Interviewer: A phenylalanine flanked by glutamates marks this site on a histidine kinase from Prolixibacter.

The target sequence, possibly a single domain, is: MKELSLHILDIVQNSIRAESTRIEITIEDYAQKNEFRILICDNGKGMTPEEIEKALDPFYTSRTTRKVGLGLPLLKQNAEQTGGKLVLSSSVGNGCRVEAVLINNHIDRQPLGDIAETLVQLFASYPNIRFKFNYLTDRGEFNIDTDEVKQILEDVPITNNEVREFLINHIRENLKTIQDHNQ

The starting minibinder is: VEEIKKLLKRYRDDFPPDDEIEALYEYIEKVVDNEGDITMVFRASLRLVRAYLRRKRRKRKRKKR

Modelled complex:
């Protein structure tokens, strides 16, 4: 996997398997700070210190009987390749918090990829989970709360194919508005 | 704004004029023109999508009569 959005998808799927009812994804894309920060928080079952260690071990997570996907070790690897880091914080009953910092202009930093498609796939596949998505840059911010989206759409379901297509395209457009780079 | 313009065009092609839809579009343009919160634009556009799909559903039911 060569895109950060795919690592994010795997990490969010771990949050879902942990029985989360709320998942928040925050991306801080500050060109002036030369940092690309990814924060993923959930309110699931949480992890013991031993489970945290295993979740970050790429050899453990590659086994077929594992409860945790490969997104955590892969994101950690790419963050460290850029000179950044990944911190996983959790305790039983208190959910999980993943924070990755990547050095933005490093040649090895993986591209974000199609985060809009990743998000809408999650929203449509798990309509009963509250997702929050925040994208912050030097030029502005964009926020989504799926409880608010459902409230606005009323009897039109978020799983409707026309809604999904509109959401993907509109999210892409809004992100480009605040992502425009000077190169 | 381009996705919203496309949706408005589809609405106008499929249905008679509707003051509520035109007011939503004018609101969206005001927010964009004032360098407003793109999250507010996103919220308003969801109302436009809802209105379009509701009208499309009602049009199909009338043709069954």
């Amino acid at each position: 996997m060569k895109e950060l959005s795919l690592h994010i998808l795997d990490i969010v799927q771990n949050s879902i398997r942990a029985e989360s009812t709320r998942i928040e994804i925050t991306i801080e894309d500050y060109a002036q700070k030369n940092e690309f920060r990814i924060l993923i928080c959930d309110n699931g079952k949480g992890m013991t210190p031993e489970e945290i260690e295993k979740a970050l071990d790429p050899f453990y997570t590659s086994r077929t009987t594992r409860k945790v996907g490969l997104g955590l070790p892969l994101l950690k690897q790419n963050a460290e390749q850029t000179g950044g880091k990944l911190v996983l914080s959790s305790s039983v009953g208190n959910g999980c918090r993943v924070e990755a910092v990547l050095i933005n202009n490093h040649i090895d930093r993986q591209p974000l990829g199609d985060i809009a498609e990743t998000l809408v796939q999650l929203f449509a596949s798990y309509p009963n989970i509250r997702f929050k998505f925040n994208y912050l840059t030097d030029r502005g911010e964009f926020n989504i709360d799926t409880d608010e989206v459902k409230q606005i759409l009323e009897d039109v379901p978020i799983t409707n194919n026309e809604v999904r297509e509109f959401l993907i395209n509109h999210i892409r457009e809004n992100l480009k508005t605040i992502q425009d780079h000077n190169q | 704004v381009e996705e919203i313009k496309k949706l408005l065009k589809r609405y106008r092609d499929d249905f008679p004029p509707d003051d509520e839809i035109e007011a939503l579009y004018e609101y969206i343009e005001k927010v964009v023109d004032n360098e407003g919160d793109i999250t507010m634009v996103f919220r308003a556009s969801l109302r436009l999508v809802r209105a379009y799909l509701r009208r499309k559903r009602r049009k199909r039911k009338r043709k069954k009569r």

How do they meet?

Designer: The 65-residue binder lays helix 3 across that phenylalanine, F166, and helix 1 contacts the target alongside. Residues numbered above 65 are always the target's. Every structure and outcome here comes from comparing computed models, and none is measured.

Interviewer: What's D37->P likely to do to binding?

Designer: Likely enhance it, so this mutant becomes the incumbent, our best design so far. D37, in the loop before helix 3, only grazes E141, and proline has no lasting contact. Removing a negative charge near an acidic surface may help, as may stiffening the loop.

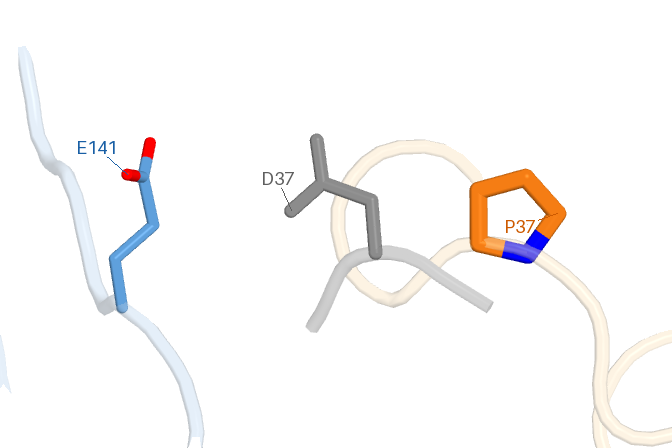
D37->P near target E141, with the old side chain gray, the new one orange and target residues blue. Each close-up shows one of several predicted models, with close polar atoms joined by dashes; the discussion ignores those that don't recur across predictions.

Interviewer: Is L46->R likely to strengthen binding?

Designer: No, it probably weakens it greatly. L46, on helix 3, nestles against V149, I152, L153 and F166. With arginine the binder cannot be placed reliably, presumably because burying a charge in that hydrophobic patch is costly.

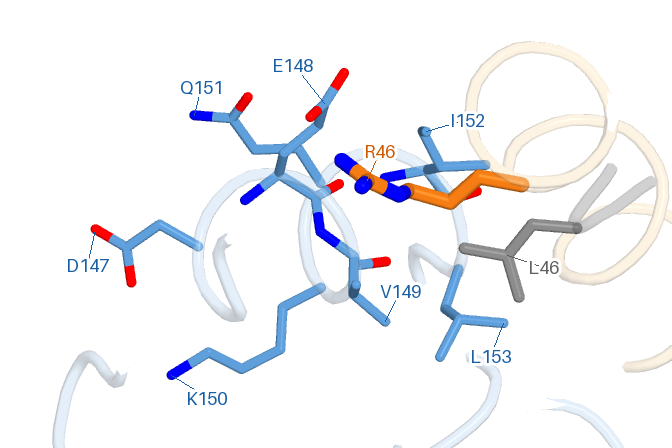
L46->R overlaid on the earlier pose, near target V149, I152 and L153.

Interviewer: Would the R43->N mutant be predicted to bind more weakly than the incumbent, or more strongly?

Designer: More weakly, most likely. R43, on helix 3, forms a salt bridge with E148 and rests against I152. The short, neutral asparagine keeps only the I152 contact.

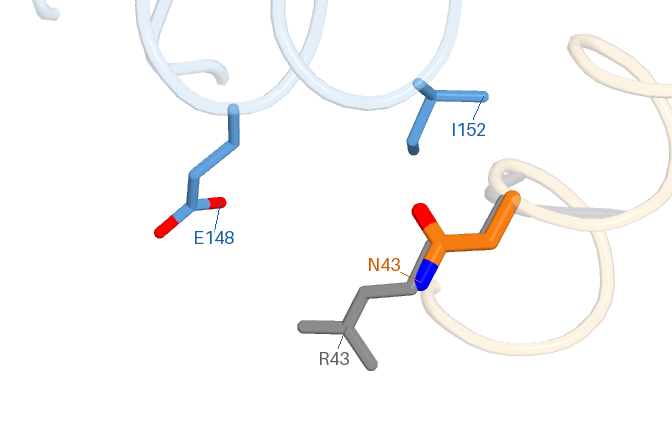
R43->N beside target E148 and I152.

Interviewer: Does R43->H strengthen the binder's hold?

Designer: No, predicted binding stays roughly where it was, so arginine remains. Histidine also loses E148 and keeps I152, so the missing bridge alone cannot explain asparagine's result. Perhaps a ring covers I152 better than a small amide does.

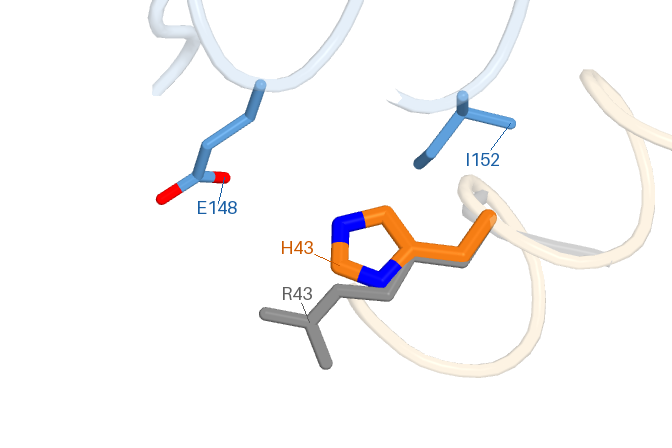
R43->H beside target E148 and I152.

Interviewer: What's the likely effect of E3->K?

Designer: Likely better binding, and it joins P37 in the incumbent. E3, on helix 1, hydrogen-bonds to N169 but sits near the negative E165. Lysine lies against E173 instead, while binder I4 gains contact with N169 and H170. Relief of charge repulsion is a plausible reason.

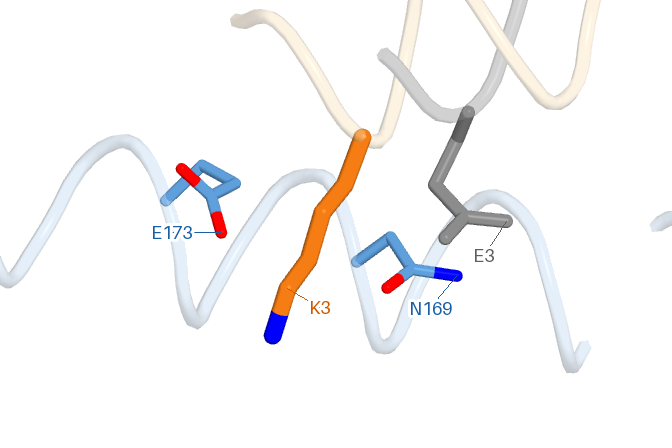
E3->K near target N169 and E173, with the old binder overlaid on the new pose.

Interviewer: Is K56->A likely to tighten binding?

Designer: No, it probably loosens it. Alanine removes the salt bridge from helix 3 to E162, and distant contacts made by binder V1 and I4 also disappear. That charge pair may help seat the whole binder.

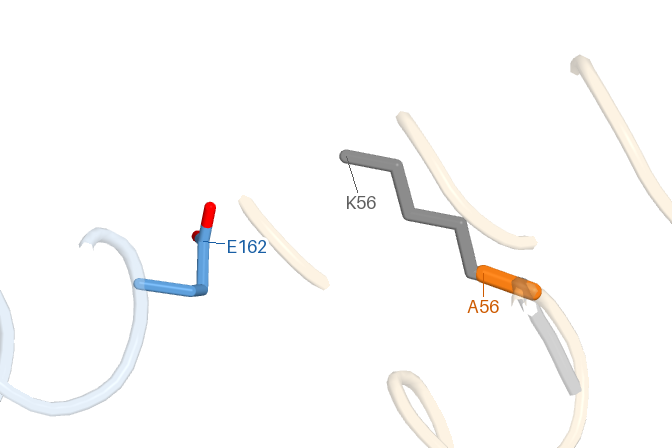
K56->A beside target E162.

Interviewer: Would L46->M + R50->Y make a weaker binder or a stronger one?

Designer: Much weaker, most likely. L46 fits the hydrophobic patch, while R50, a turn along, hydrogen-bonds to the I152 backbone, lies on L153 and V156, and pairs with E154. The mutant has no dependable placement. Tyrosine lacks the charge and methionine changes the shape, but their effects cannot be separated.

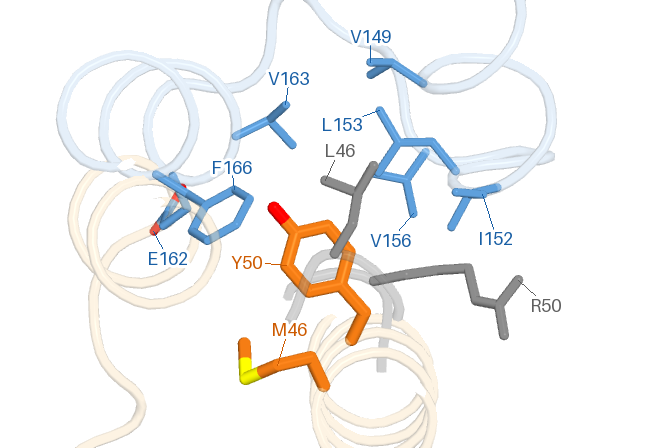
L46->M + R50->Y overlaid on the earlier pose, near target V149, I152, L153, V156 and F166.

Interviewer: Does R10->N + R43->H improve the grip?

Designer: No, predicted binding gets far weaker. Helix 1 loses R10's salt bridge to E165, along with packing by I4 and L7, and H43 again keeps I152 without E148. Since R43->H alone is neutral in an earlier incumbent, suspicion falls on R10->N.

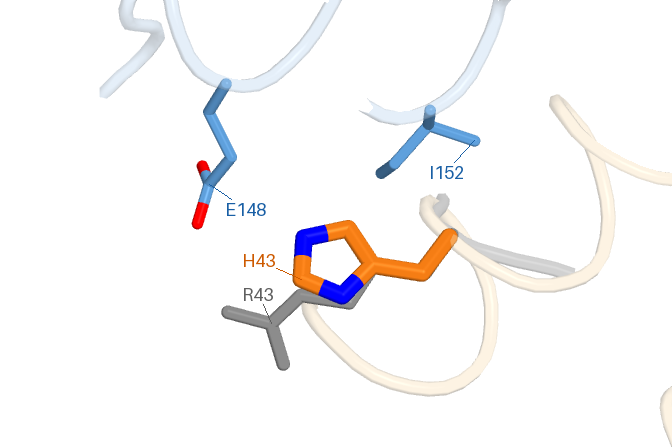
R43->H, from the double mutant, beside target E148 and I152.

Interviewer: What's L53->I + K56->A likely to do?

Designer: Likely diminish binding. On helix 3, isoleucine keeps leucine's contacts with V156 and N160, but both mutated positions let go of E162. K56->A is already unfavorable alone, so isoleucine offers no rescue, though it may do no harm itself.

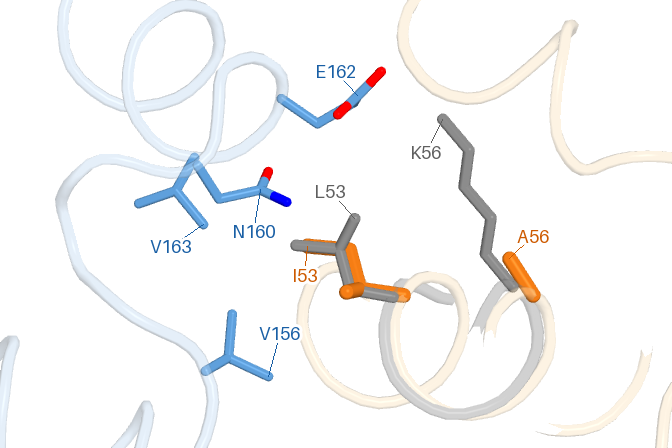
L53->I + K56->A near target V156, N160, E162 and V163.

Interviewer: Is R47->Q + L53->G likely to strengthen binding?

Designer: No, it probably weakens it severely, and no reliable bound arrangement emerges. R47, on helix 3, only brushes I152, whereas L53 sits against V156, N160 and E162. Glycine removes that side chain and tends to destabilize helices, making it the likelier culprit, though neither mutation is isolated.

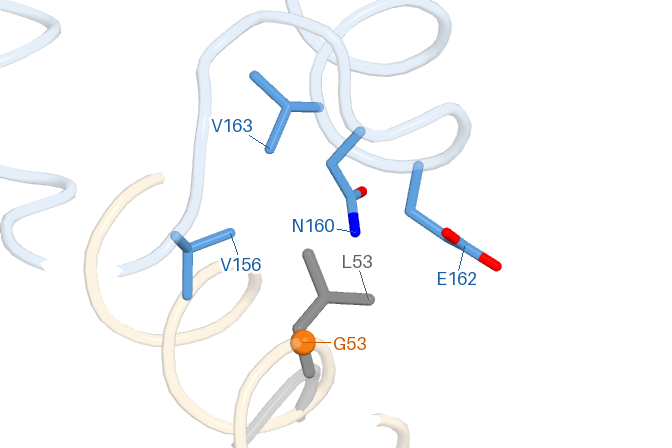
L53->G near target V156, N160, E162 and V163.

Interviewer: Would the L7->T + R50->M mutant be expected to bind less tightly or more?

Designer: Far less, most likely. On helix 1, threonine loses L7's packing against E165 and F166. Methionine touches I152, L153 and V156 but lacks R50's hydrogen bond and salt bridge. The binder shifts, and its R10 parts from E165. Either mutation could be responsible.

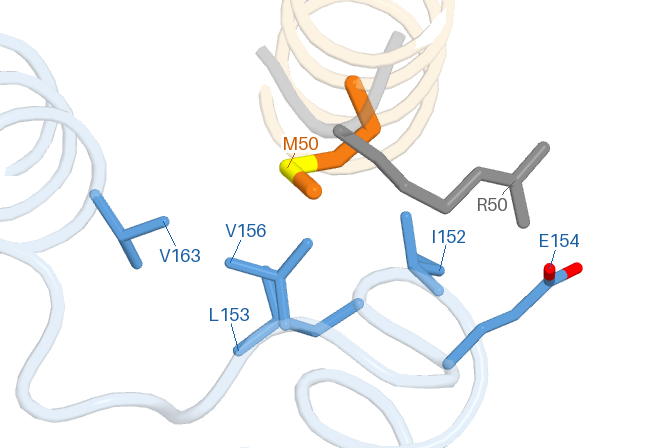
R50->M near target I152, L153, E154 and V156.

Interviewer: Does V1->M + F42->L strengthen the binder's hold?

Designer: Yes, it is predicted to, and both mutations enter the incumbent. At the binder's tip, methionine keeps the backbone hydrogen bond to E173 and adds packing against N174. On helix 3, leucine retains F166 and H170 but gives up I144, V149 and L167, while binder I38 gains F142. A smaller side chain may let the helix settle better, but neither mutation can claim the credit alone.

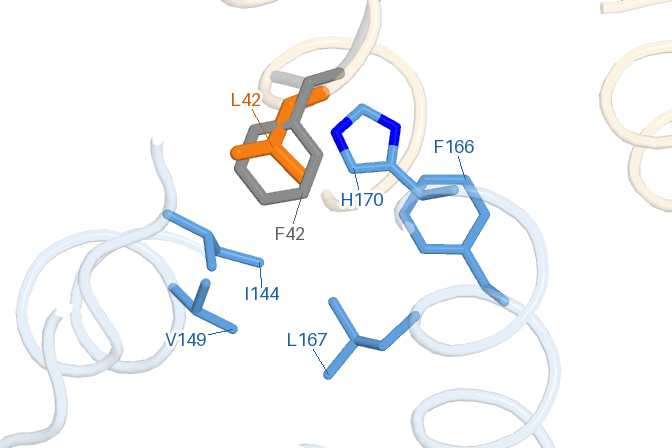
F42->L among target I144, V149, F166, L167 and H170.

Interviewer: What's R50->N likely to do to binding?

Designer: Likely diminish it sharply. Asparagine hydrogen-bonds to the backbone of L153 rather than I152 and loses arginine's packing and E154 bridge. Binder R54 also loses its bridges to E154 and D155. Arginine's reach and charge seem to secure this stretch against the target's acidic loop.

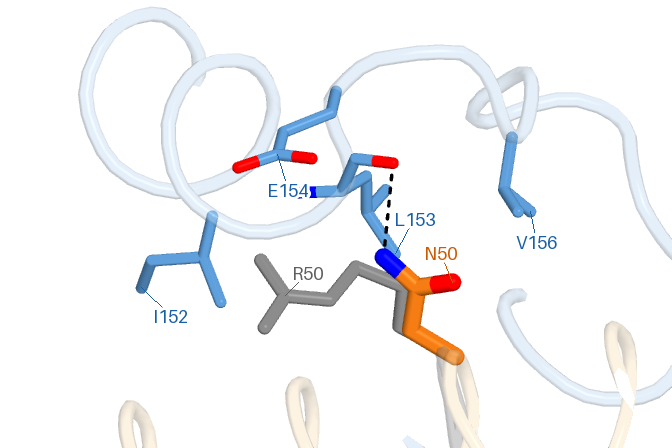
R50->N near target I152, L153, E154 and V156.

Interviewer: Is M1->I + Y52->H likely to improve binding?

Designer: No, it probably makes it much weaker. Isoleucine keeps the E173 backbone bond but loses N174. On helix 3, histidine trades tyrosine's packing against E162 for a hydrogen bond. Binder Y11 also loses E165, and V49 loses E162. The damage may be spread out, and cannot be assigned to one mutation.

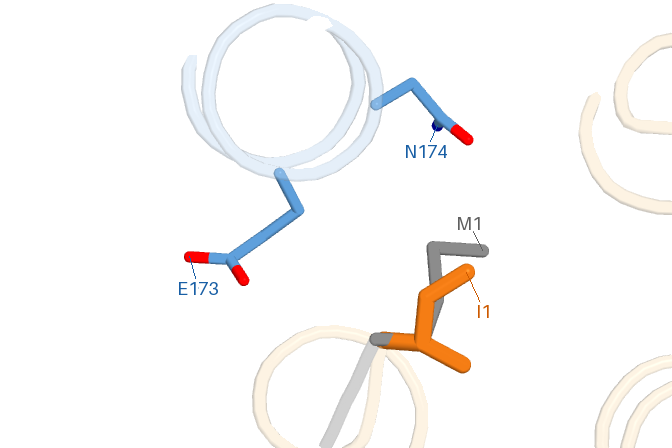
M1->I beside target E173 and N174.

Interviewer: Would K3->H + R50->N come out weaker than the incumbent, or stronger?

Designer: Far weaker, most likely. Where K3 simply rests on E173, histidine also hydrogen-bonds to it and reaches F166, N169 and H170. But N50 only skims I152, L153 and V156. R50->N is very damaging alone, and the added helix 1 contacts apparently cannot compensate.

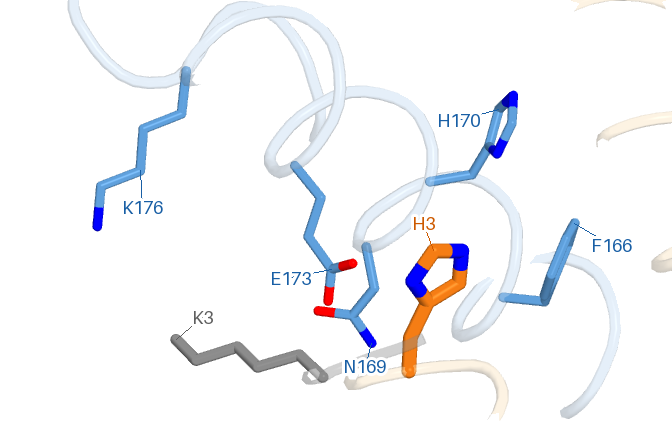
K3->H near target F166, N169, H170, E173 and K176.

Interviewer: Does I4->V give a firmer hold?

Designer: No, modelled binding stays about level, so I4 remains. This helix 1 isoleucine touches H170 and E173, while valine touches F166, N169 and E173. The position seems to accept either branched hydrophobic side chain.

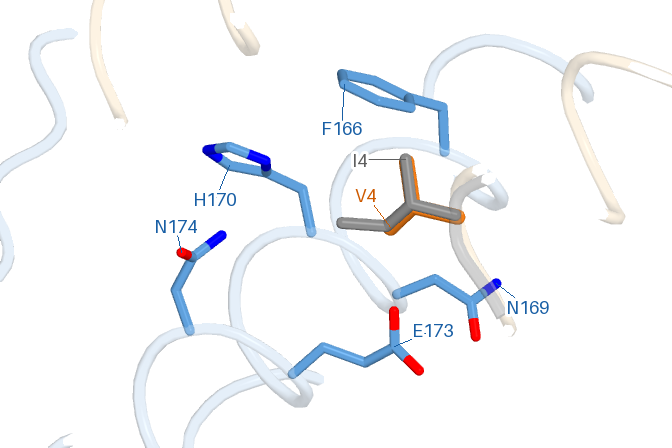
I4->V near target F166, N169, H170 and E173.

Interviewer: What's L7->R likely to do?

Designer: Likely reduce binding. Leucine's packing against E165 and F166 gives way to a glancing contact with N169, and binder R10 and Y11 both lose E165. Even beside an acidic residue, a positive charge seems a poor substitute for leucine's fit.

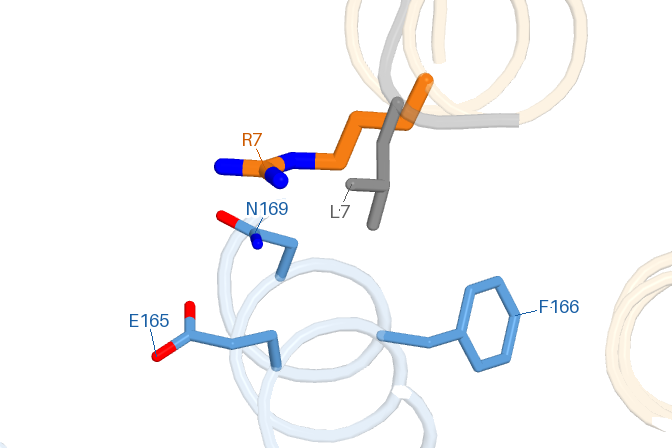
L7->R near target E165, F166 and N169.

Interviewer: Is E35->G + I38->V likely to strengthen binding?

Designer: No, it is probably neutral, and the incumbent stands. Loop position 35 has no stable target contact either way, and valine at the start of helix 3 preserves isoleucine's contacts with F142 and N174.

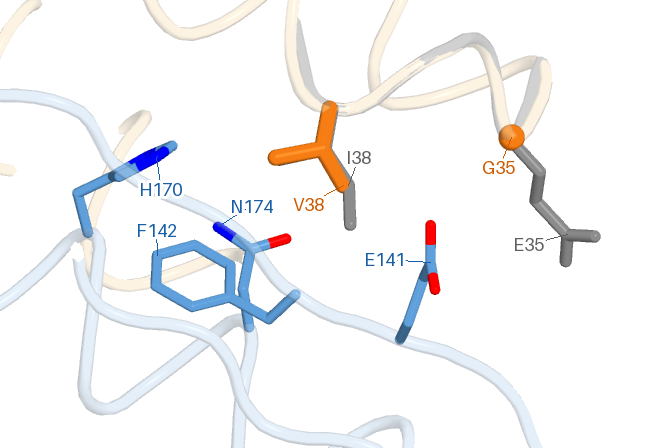
E35->G + I38->V near target E141, F142, H170 and N174.

Interviewer: Which design comes out best overall?

Designer: The one carrying V1->M + E3->K + D37->P + F42->L, with a confidently modelled interface and far better predicted binding than the start.

Its sequence is: MEKIKKLLKRYRDDFPPDDEIEALYEYIEKVVDNEGPITMVLRASLRLVRAYLRRKRRKRKRKKR

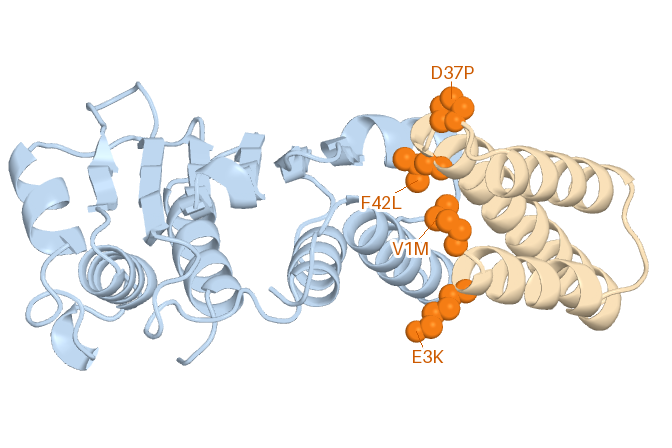
The final complex, with the target pale blue, the binder pale orange and side chains changed from the start as orange spheres.

Interviewer: So what does this target want from a binder?

Designer: The predictions favor a hydrophobic center with a positive rim. On helix 3, that means leucine at 46 against V149, I152, L153 and F166, flanked by nonpolar side chains at 42 and 53. Arginine at 50 combines packing, a backbone hydrogen bond and the E154 bridge, while K56 pairs with E162, and R54 and R57 face the acidic loop. Helix 1 does best with leucine at 7, lysine rather than glutamate at 3, and probably arginine at 10. Proline at 37 is favored, as are M1 and L42 together.

They disfavor arginine at 7 or 46, asparagine at 43 or 50, alanine at 56 and probably glycine at 53. Binder positions 4, 35 and 38 appear more forgiving.